Scientist: The target is the BRCT domain of DNA ligase from Wolbachia pipientis subsp. Culex pipiens: SSDSFLNNKIIVFTGKLRAMSRGEAKVRAKVLGAKISSSLSTKTDYLIAGEDPGSKYKKAMELGVEILDEEQWNRLC

The starting binder is an antibody Fv: VH: QVQLVQSGAEVKKPGASVKVSCKGSGYNFADYTLHWVRQAPGQRLEWIGEIKPFIVLTKYNQKFKGRVTLTVDISASTAYMELSSLRSEDTAVYYCARGQRNARNADGNIWGQGTLVTVSS VL: DVVMTQSPLSLPVTPGEPASISCRSSQSLLNSYGYTSLNWYLQKPGQSPQLLIYGVSNRLSGVPDRFSGSGSGTDFTLKISRVEAEDVGVYYCMQFSYSSITFGQGTKVEIK

Co-folded model of the target and the binder:
């Protein structure tokens, strides 16, 4: 468990991150206590959207899921 | 249950500052972007800016940059908007609003009751 | 800034009849990720604004199905199929496709 803001948050990654690989980002998220999902739902807390995020960006907007860009993600790490 | 409650009306002179508060309850305050919007008498809604409390990240309408400061106190579940160098055209009702998070629920978009700020000599 | 232009600005309607409100943007609201960031709000007399339609055509939960939104690019429409007395107020379109959020002038719907 972690004292981080991300503890127990459900996170989906999409697109390419510039500063780290998606694999590195997922490991970091898990260390901070987040739960990683491959699919979006109304239970998803954050979509972390890198470059070229594809259809998941639109789906997140439609479902009301908070979207963070890479800079915002880096501030949480 | 989910609500945003704002501080009371204010009367200010030109050149002064005003600080409006917005207290959220019934939800996890840090999880949601909070927006500030104003409406001068008989005018359209005008966006002032937003704050993401969990990373303390602000974004401002360029029109207000340099005069507006948005802050949060997460432990008090309260956001603040401070507008400086007030002019008569800043007379308006100021709203805080929580961004939509869950489209299947009617309480996904919540607005405060508004705070009237009157700037007059 | 993206300018949002509504027409008409005043719309008196007989109860039970349809109403249509146009909103045009100075720039396309379709972002590079395929989402069109156009919402519709209603401000009833003496109340705070309330969200009706998000993403052009999606009704917020609890909004009656007599409200519908449509459009693309720069041209958008809100329709009320049968206006009821509770629908009076000022309707605003709003865009958030760019760095600033901007609203239309508002369309005042009232019963004649």
């Amino acid at each position: 468990s972690s004292d981080s803001f991300l503890n127990n948050k459900i996170i989906v990654f999409t697109g390419k991150l510039r500063a780290m690989s998606r694999g590195e980002a997922k490991v970091r998220a898990k260390v901070l206590g987040a739960k990683i999902s491959s699919s979006l739902s109304t239970k998803t807390d954050y979509l972390i959207a890198g470059e070229d995020p594809g259809s998941k960006y639109k789906k997140a907007m439609e479902l009301g899921v908070e979207i963070l860009d890479e800079e915002q993600w880096n501030r949480l790490c | 249950q989910v609500q945003l409650v704002q501080s009371g009306a204010e009367v200010k002179k030109p050149g002064a500052s005003v600080k409006v508060s917005c207290k959220g309850s019934g939800y996890n305050f840090a999880d949601y972007t909070l927006h500030w919007v104003r409406q001068a008498p008989g005018q359209r809604l005008e966006w002032i800016g937003e704050i993401k409390p969990f990373i303390v990240l602000t974004k401002y309408n360029q029109k207000f940059k340099g005069r507006v400061t948005l802050t949060v106190d997460i432990s008090a579940s309260t956001a603040y908007m401070e507008l400086s160098s007030l002019r008569s055209e800043d007379t308006a009702v100021y709203y805080c609003a929580r961004g939509q998070r869950n489209a299947r629920n009617a309480d996904g978009n919540i607005w405060g009751q508004g705070t009237l700020v009157t700037v007059s000599s | 800034d993206v300018v949002m232009t509504q027409s008409p600005l005043s719309l008196p309607v007989t109860p039970g009849e349809p109403a249509s409100i146009s909103c045009r943007s100075s720039q396309s609201l379709l972002n590079s990720y395929g989402y069109t960031s156009l919402n519709w709000y209603l401000q009833k007399p003496g109340q705070s604004p309330q969200l009706l339609i998000y993403g052009v055509s999606n009704r917020l939960s609890g909004v009656p199905d007599r409200f519908s939104g449509s459009g693309s690019g720069t041209d958008f429409t809100l329709k009320i199929s049968r206006v009821e007395a509770e629908d009076v107020g000022v309707y605003y379109c709003m865009q958030f496709s760019y760095s600033s959020i901007t609203f239309g002038q508002g369309t005042k719907v009232e019963i004649k």

Where do they meet?

Colleague: VH covers a hydrophobic patch of target F5, Y46, L68 and L76, along with charged K9, D45 and E66. VL lies against the target helix bearing Y57, K58, M61 and E62. Binder residues are marked VH or VL, unmarked ones are the target's, and numbering is sequential along each chain. All structures and binding effects here are computed predictions, not laboratory measurements.

Scientist: VH F54 rests on that hydrophobic patch. How would you classify the effect of VH F54A on binding?

Colleague: Decreased, in the prediction. The mutant has no reliable placement, probably because alanine leaves the patch uncovered. The start remains the template, our best design so far.

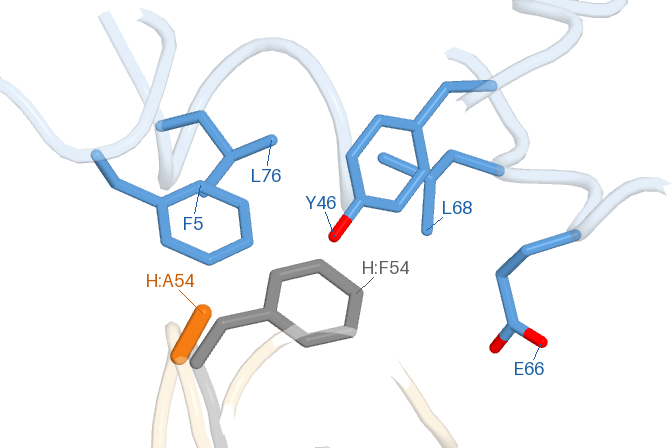
VH F54A near F5, Y46, E66, L68 and L76, with the old side chain gray, the new one orange and target residues blue. In every panel, a dashed line is a polar contact in that particular model; the text goes by what most predictions agree on, which may be fewer bonds.

Scientist: VH A103 grazes E62 and L63. Is the effect of VH A103F on affinity positive, negative or null?

Colleague: Negative, as modelled. No dependable pose emerges; perhaps there is too little room for a ring.

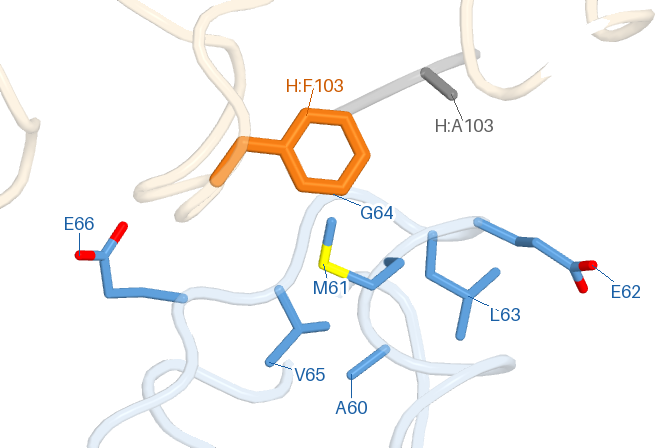
VH A103F laid onto the earlier pose, beside target A60 through E66.

Scientist: VH L57 lies against Q72. What happens to affinity with VH L57E?

Colleague: Predicted affinity rises, and this mutant becomes the template. Glutamate still touches Q72, hydrogen-bonds to it and forms a salt bridge with R75, so an acid seems to suit these polar neighbours. Elsewhere, VH N102 gains a backbone hydrogen bond with G64, while VH T33 loses its bond to E66.

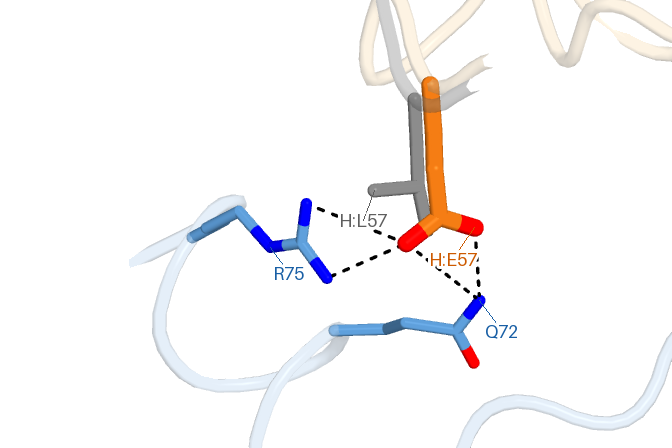
VH L57E with target Q72 and R75.

Scientist: VH I55 contacts Q72 and L76. What does VH I55D do to binding?

Colleague: It greatly weakens predicted binding, leaving the pose uncertain. Burying a charge against L76 is probably costly.

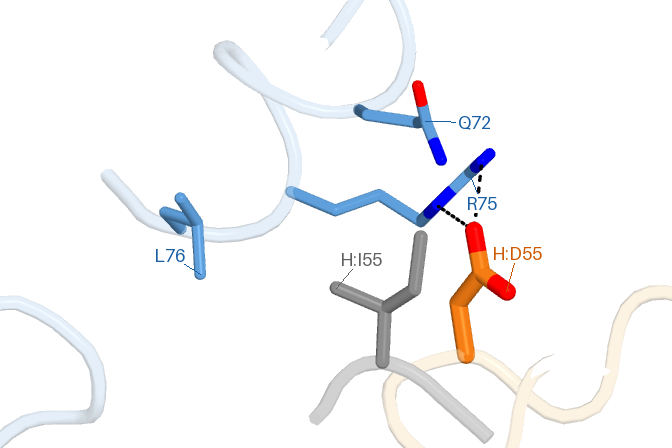
VH I55D with target Q72, R75 and L76.

Scientist: VH T33 now only brushes E66. Is binding increased, decreased or unchanged by VH T33H?

Colleague: Decreased, by computation. Histidine also just brushes E66, and the bond between VH N102 and G64 disappears. The ring may nudge the neighbouring loop.

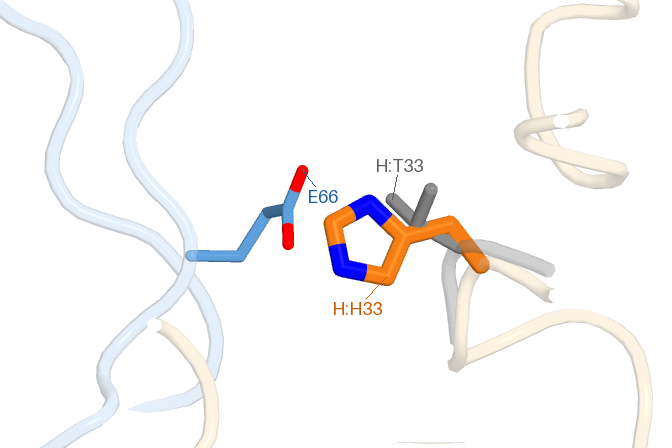
VH T33H beside target E66.

Scientist: VH N102 has that backbone bond with G64. Is the effect of VH N102Q positive, negative or null?

Colleague: About null for predicted affinity, so the template stays. Glutamine loses the bond and skims L63 and G64, suggesting that this bond alone matters little.

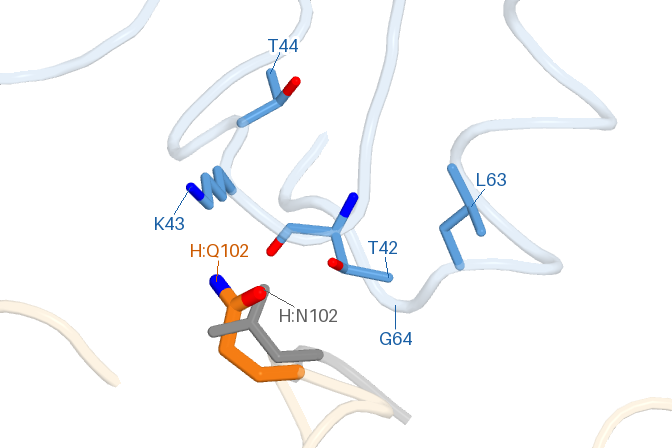
VH N102Q near target T42, K43, T44, L63 and G64.

Scientist: VH Y32 has no consistent contact with the target. What happens to affinity when VH Y32R goes in?

Colleague: Modelled affinity rises, and the swap joins the template. Arginine forms a salt bridge with E66 and a hydrogen bond to the G64 backbone. VH D31 gains a backbone bond to Y46 and VH T33 bonds to E66, though VH R101 and VH N102 lose bonds to the target backbone. The benefit may come from seating the whole first VH loop better.

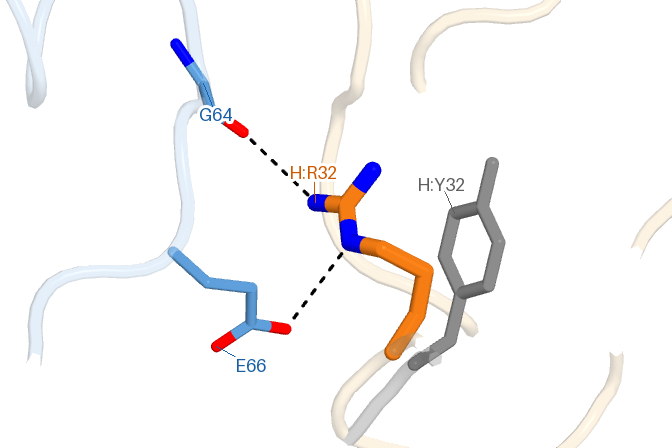
VH Y32R with target G64 and E66.

Scientist: VH I55 now nestles against Q72, R75 and L76. What does VH I55H do?

Colleague: It sharply weakens predicted binding, with no trustworthy pose. Like aspartate, histidine is more polar than isoleucine and differently shaped, so this spot probably needs aliphatic packing.

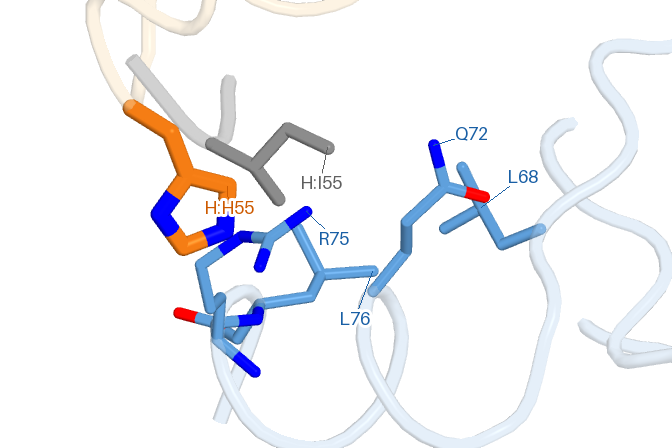
VH I55H laid onto the earlier pose, near target L68, Q72, R75 and L76.

Scientist: VL Y35 lies across K58, M61 and E62. How would you classify binding with VL Y35H?

Colleague: Decreased, as modelled. Histidine keeps M61 and E62 but loses K58, and VH R32 loses its salt bridge. The smaller ring likely covers the helix less well.

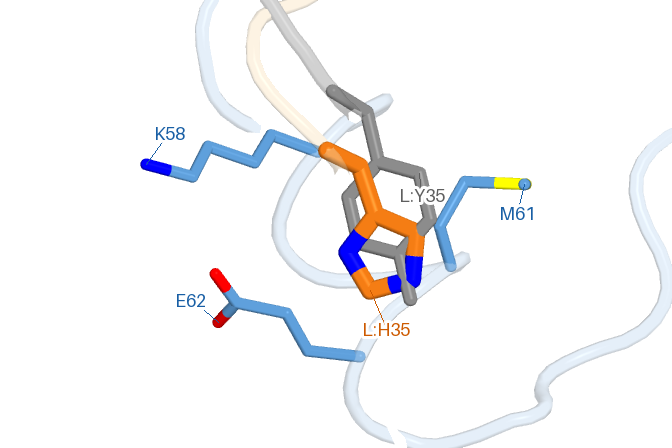
VL Y35H with target K58, M61 and E62.

Scientist: VH N102 now just grazes L63. Is VH N102V positive, negative or null for affinity?

Colleague: Positive in the prediction, making this the template. Valine presses against L63, their backbones hydrogen-bond, and VH R101 settles onto G64 and V65. A compact, branched side chain may steady the loop. That apparently outweighs losing the VH R32 salt bridge and the contacts of VL Y35 with K58 and VL F96 with M61.

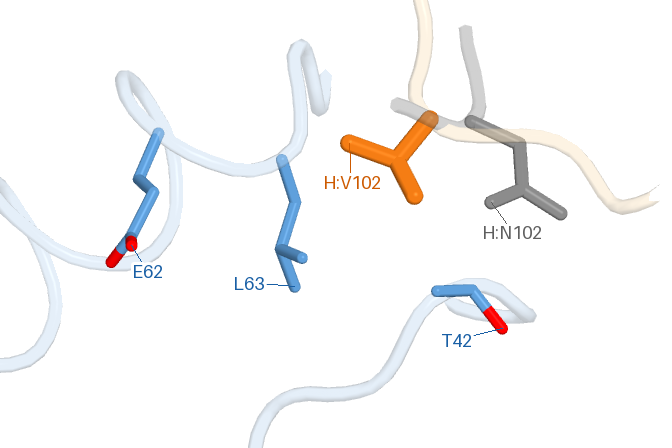
VH N102V near target T42, E62 and L63.

Scientist: VH A30 touches F5. What happens to affinity with VH A30W?

Colleague: Computed affinity falls. Tryptophan still contacts only F5, while VH D31 loses its backbone bond to Y46. The extra bulk seems to find no useful surface.

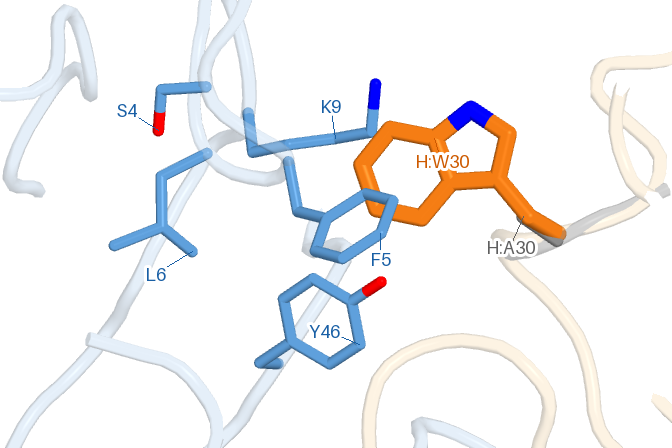
VH A30W near target S4, F5, L6, K9 and Y46.

Scientist: VH F54 now covers F5, Y46, E66, L68 and L76. What does VH F54S do to binding?

Colleague: It weakens modelled binding. Serine reaches only F5. VH R32 regains its salt bridge, but that apparently cannot replace the ring's broad packing.

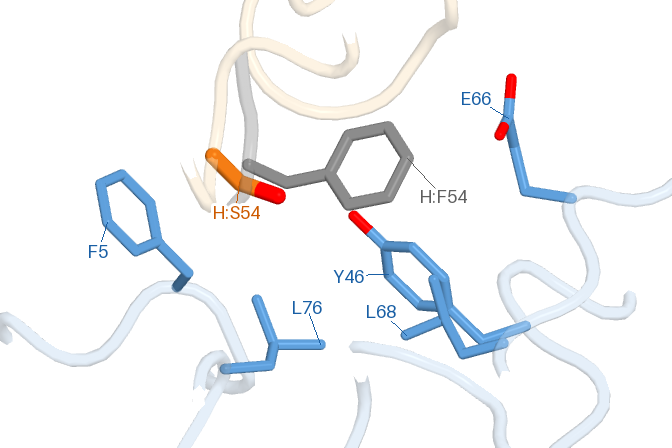
VH F54S with target F5, Y46, E66, L68 and L76.

Scientist: VH D31 pairs with K9 and bonds to Y46 through its backbone, but sits near the like-charged D45. Is binding increased, decreased or unchanged by VH D31K?

Colleague: Greatly decreased, in the prediction. Lysine forms a salt bridge with D45, but the K9 and Y46 links go, and VH F54 and VH I55 lose touch with L76 and R75 respectively. Pairing with K9 probably matters more than relieving the repulsion.

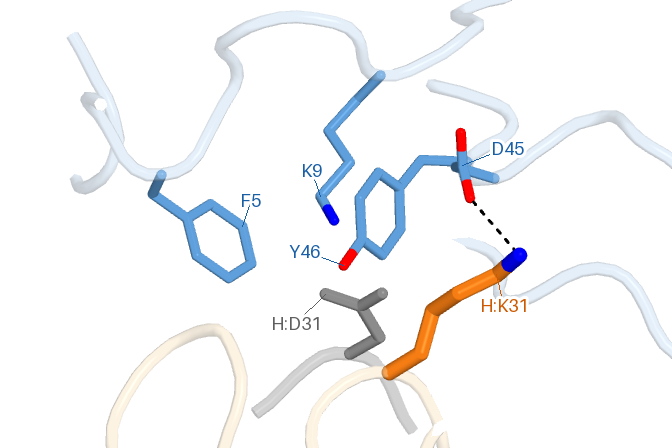
VH D31K with target F5, K9, D45 and Y46.

Scientist: VH V102 holds L63 by packing and a backbone bond. Is the effect of VH V102F positive, negative or null?

Colleague: Strongly negative for computed affinity. Phenylalanine keeps both interactions and touches G64, which VH R101 lets go. Crowding is possible, but the contacts don't explain so large a drop.

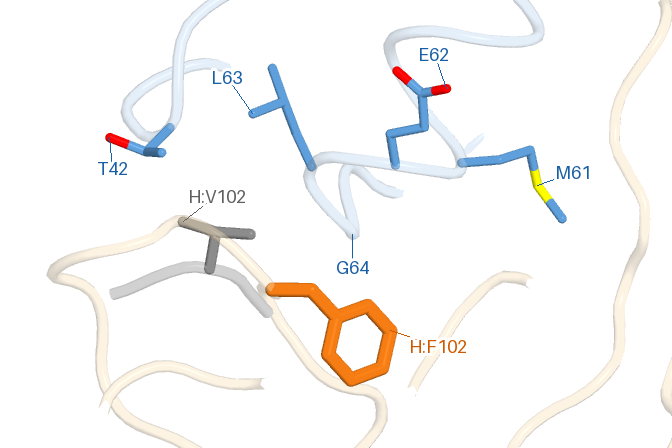
VH V102F near target T42 and M61 through G64.

Scientist: Back at VH A30, against F5, what happens to affinity with VH A30L?

Colleague: It is predicted to fall. Leucine keeps F5, and VL even regains contact with K58 and M61, so the cause is unclear. Together with tryptophan, it suggests that small is preferred here.

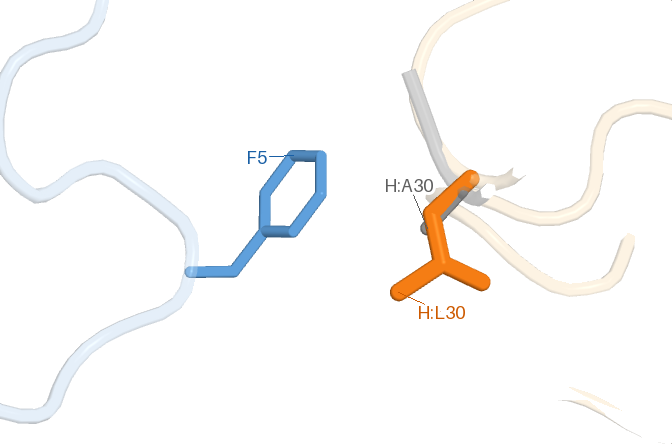
VH A30L beside target F5.

Scientist: VH R101 hydrogen-bonds to the backbones of T42 and T44 and lies along G64 and V65. What does VH R101Y do?

Colleague: It greatly weakens expected binding. Tyrosine finds no lasting contact, and VH V102 loses its hold on L63, despite some gains elsewhere. Arginine's reach and hydrogen-bond donors probably anchor this loop.

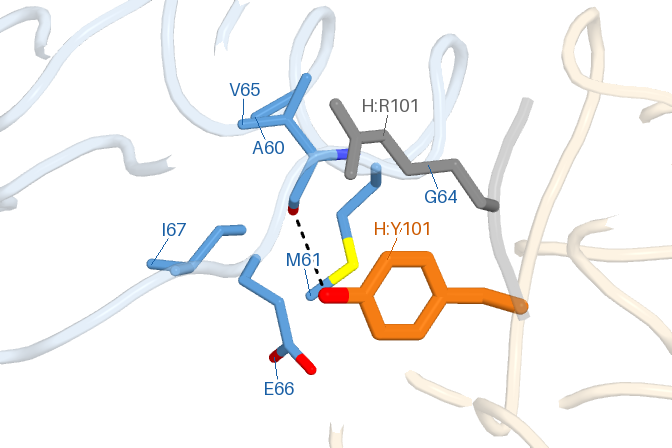
VH R101Y, with the old binder laid onto the new pose, near target A60, M61 and G64 through I67.

Scientist: VH F54 spans the hydrophobic patch and E66. How would you classify binding with VH F54P?

Colleague: Decreased, as computed. Proline touches only F5 and L76, and VH D31 loses its backbone bond to Y46. As with alanine and serine, lost coverage is the likely cause.

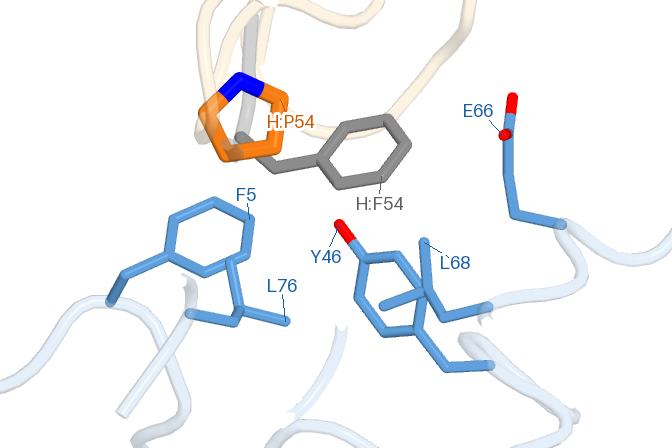
VH F54P with target F5, Y46, E66, L68 and L76.

Scientist: VL Y35 rests on M61 and E62. Is VL Y35R positive, negative or null for affinity?

Colleague: Strongly negative in the prediction, with no settled pose. Although arginine could in principle pair with E62, this result and the histidine one suggest that the helix prefers tyrosine's broad ring.

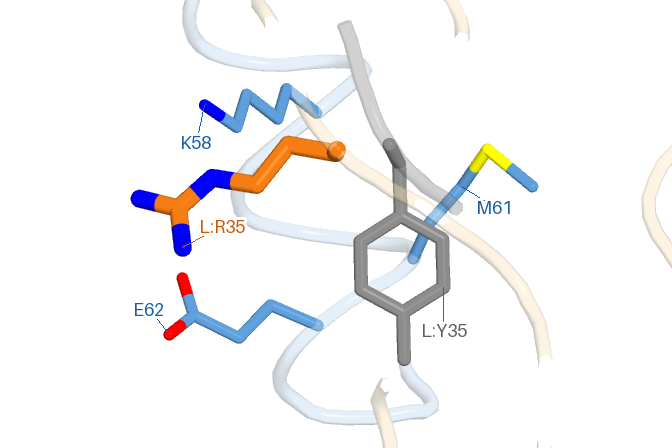
VL Y35R laid onto the earlier pose, near target K58, M61 and E62.

Scientist: Which design ranks highest overall?

Colleague: The one carrying VH L57E, VH Y32R and VH N102V, which has a confidently modelled interface and is predicted to bind far better than the start: VH: QVQLVQSGAEVKKPGASVKVSCKGSGYNFADRTLHWVRQAPGQRLEWIGEIKPFIVETKYNQKFKGRVTLTVDISASTAYMELSSLRSEDTAVYYCARGQRVARNADGNIWGQGTLVTVSS VL: DVVMTQSPLSLPVTPGEPASISCRSSQSLLNSYGYTSLNWYLQKPGQSPQLLIYGVSNRLSGVPDRFSGSGSGTDFTLKISRVEAEDVGVYYCMQFSYSSITFGQGTKVEIK

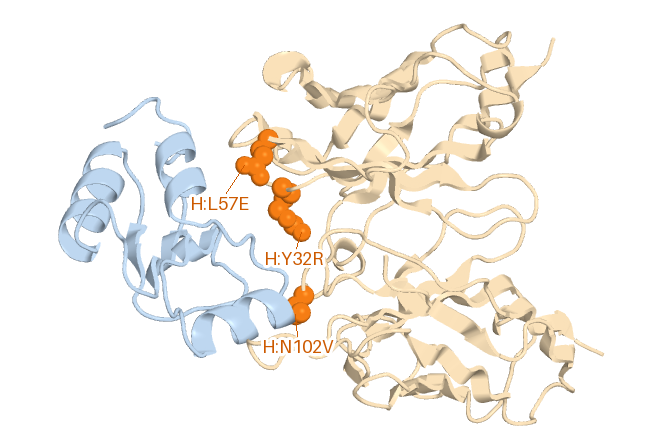
The whole final complex, target pale blue and binder pale orange, with side chains that differ from the start as orange spheres.

Scientist: So what does this target want from a binder?

Colleague: For packing, the predictions favor phenylalanine at VH 54 over the hydrophobic patch, isoleucine at VH 55 against L76, compact valine at VH 102 on L63, and tyrosine at VL 35 on M61 and E62.

Around these, they favor acids at VH 31 and VH 57, facing K9 and R75, and arginine at VH 101 to reach the target backbone. Arginine is also preferred to tyrosine at VH 32, though its direct contacts do not persist in the final model. VH T33 and VH K52 hold E66, and VL Y33 covers P53 and Y57, although no mutant probes VH K52 or VL Y33.

They argue against bulk at VH 30, 33, 102 and 103, small replacements at VH 54, polar side chains at VH 55, charge reversal at VH 31, and giving up VH R101 or VL Y35.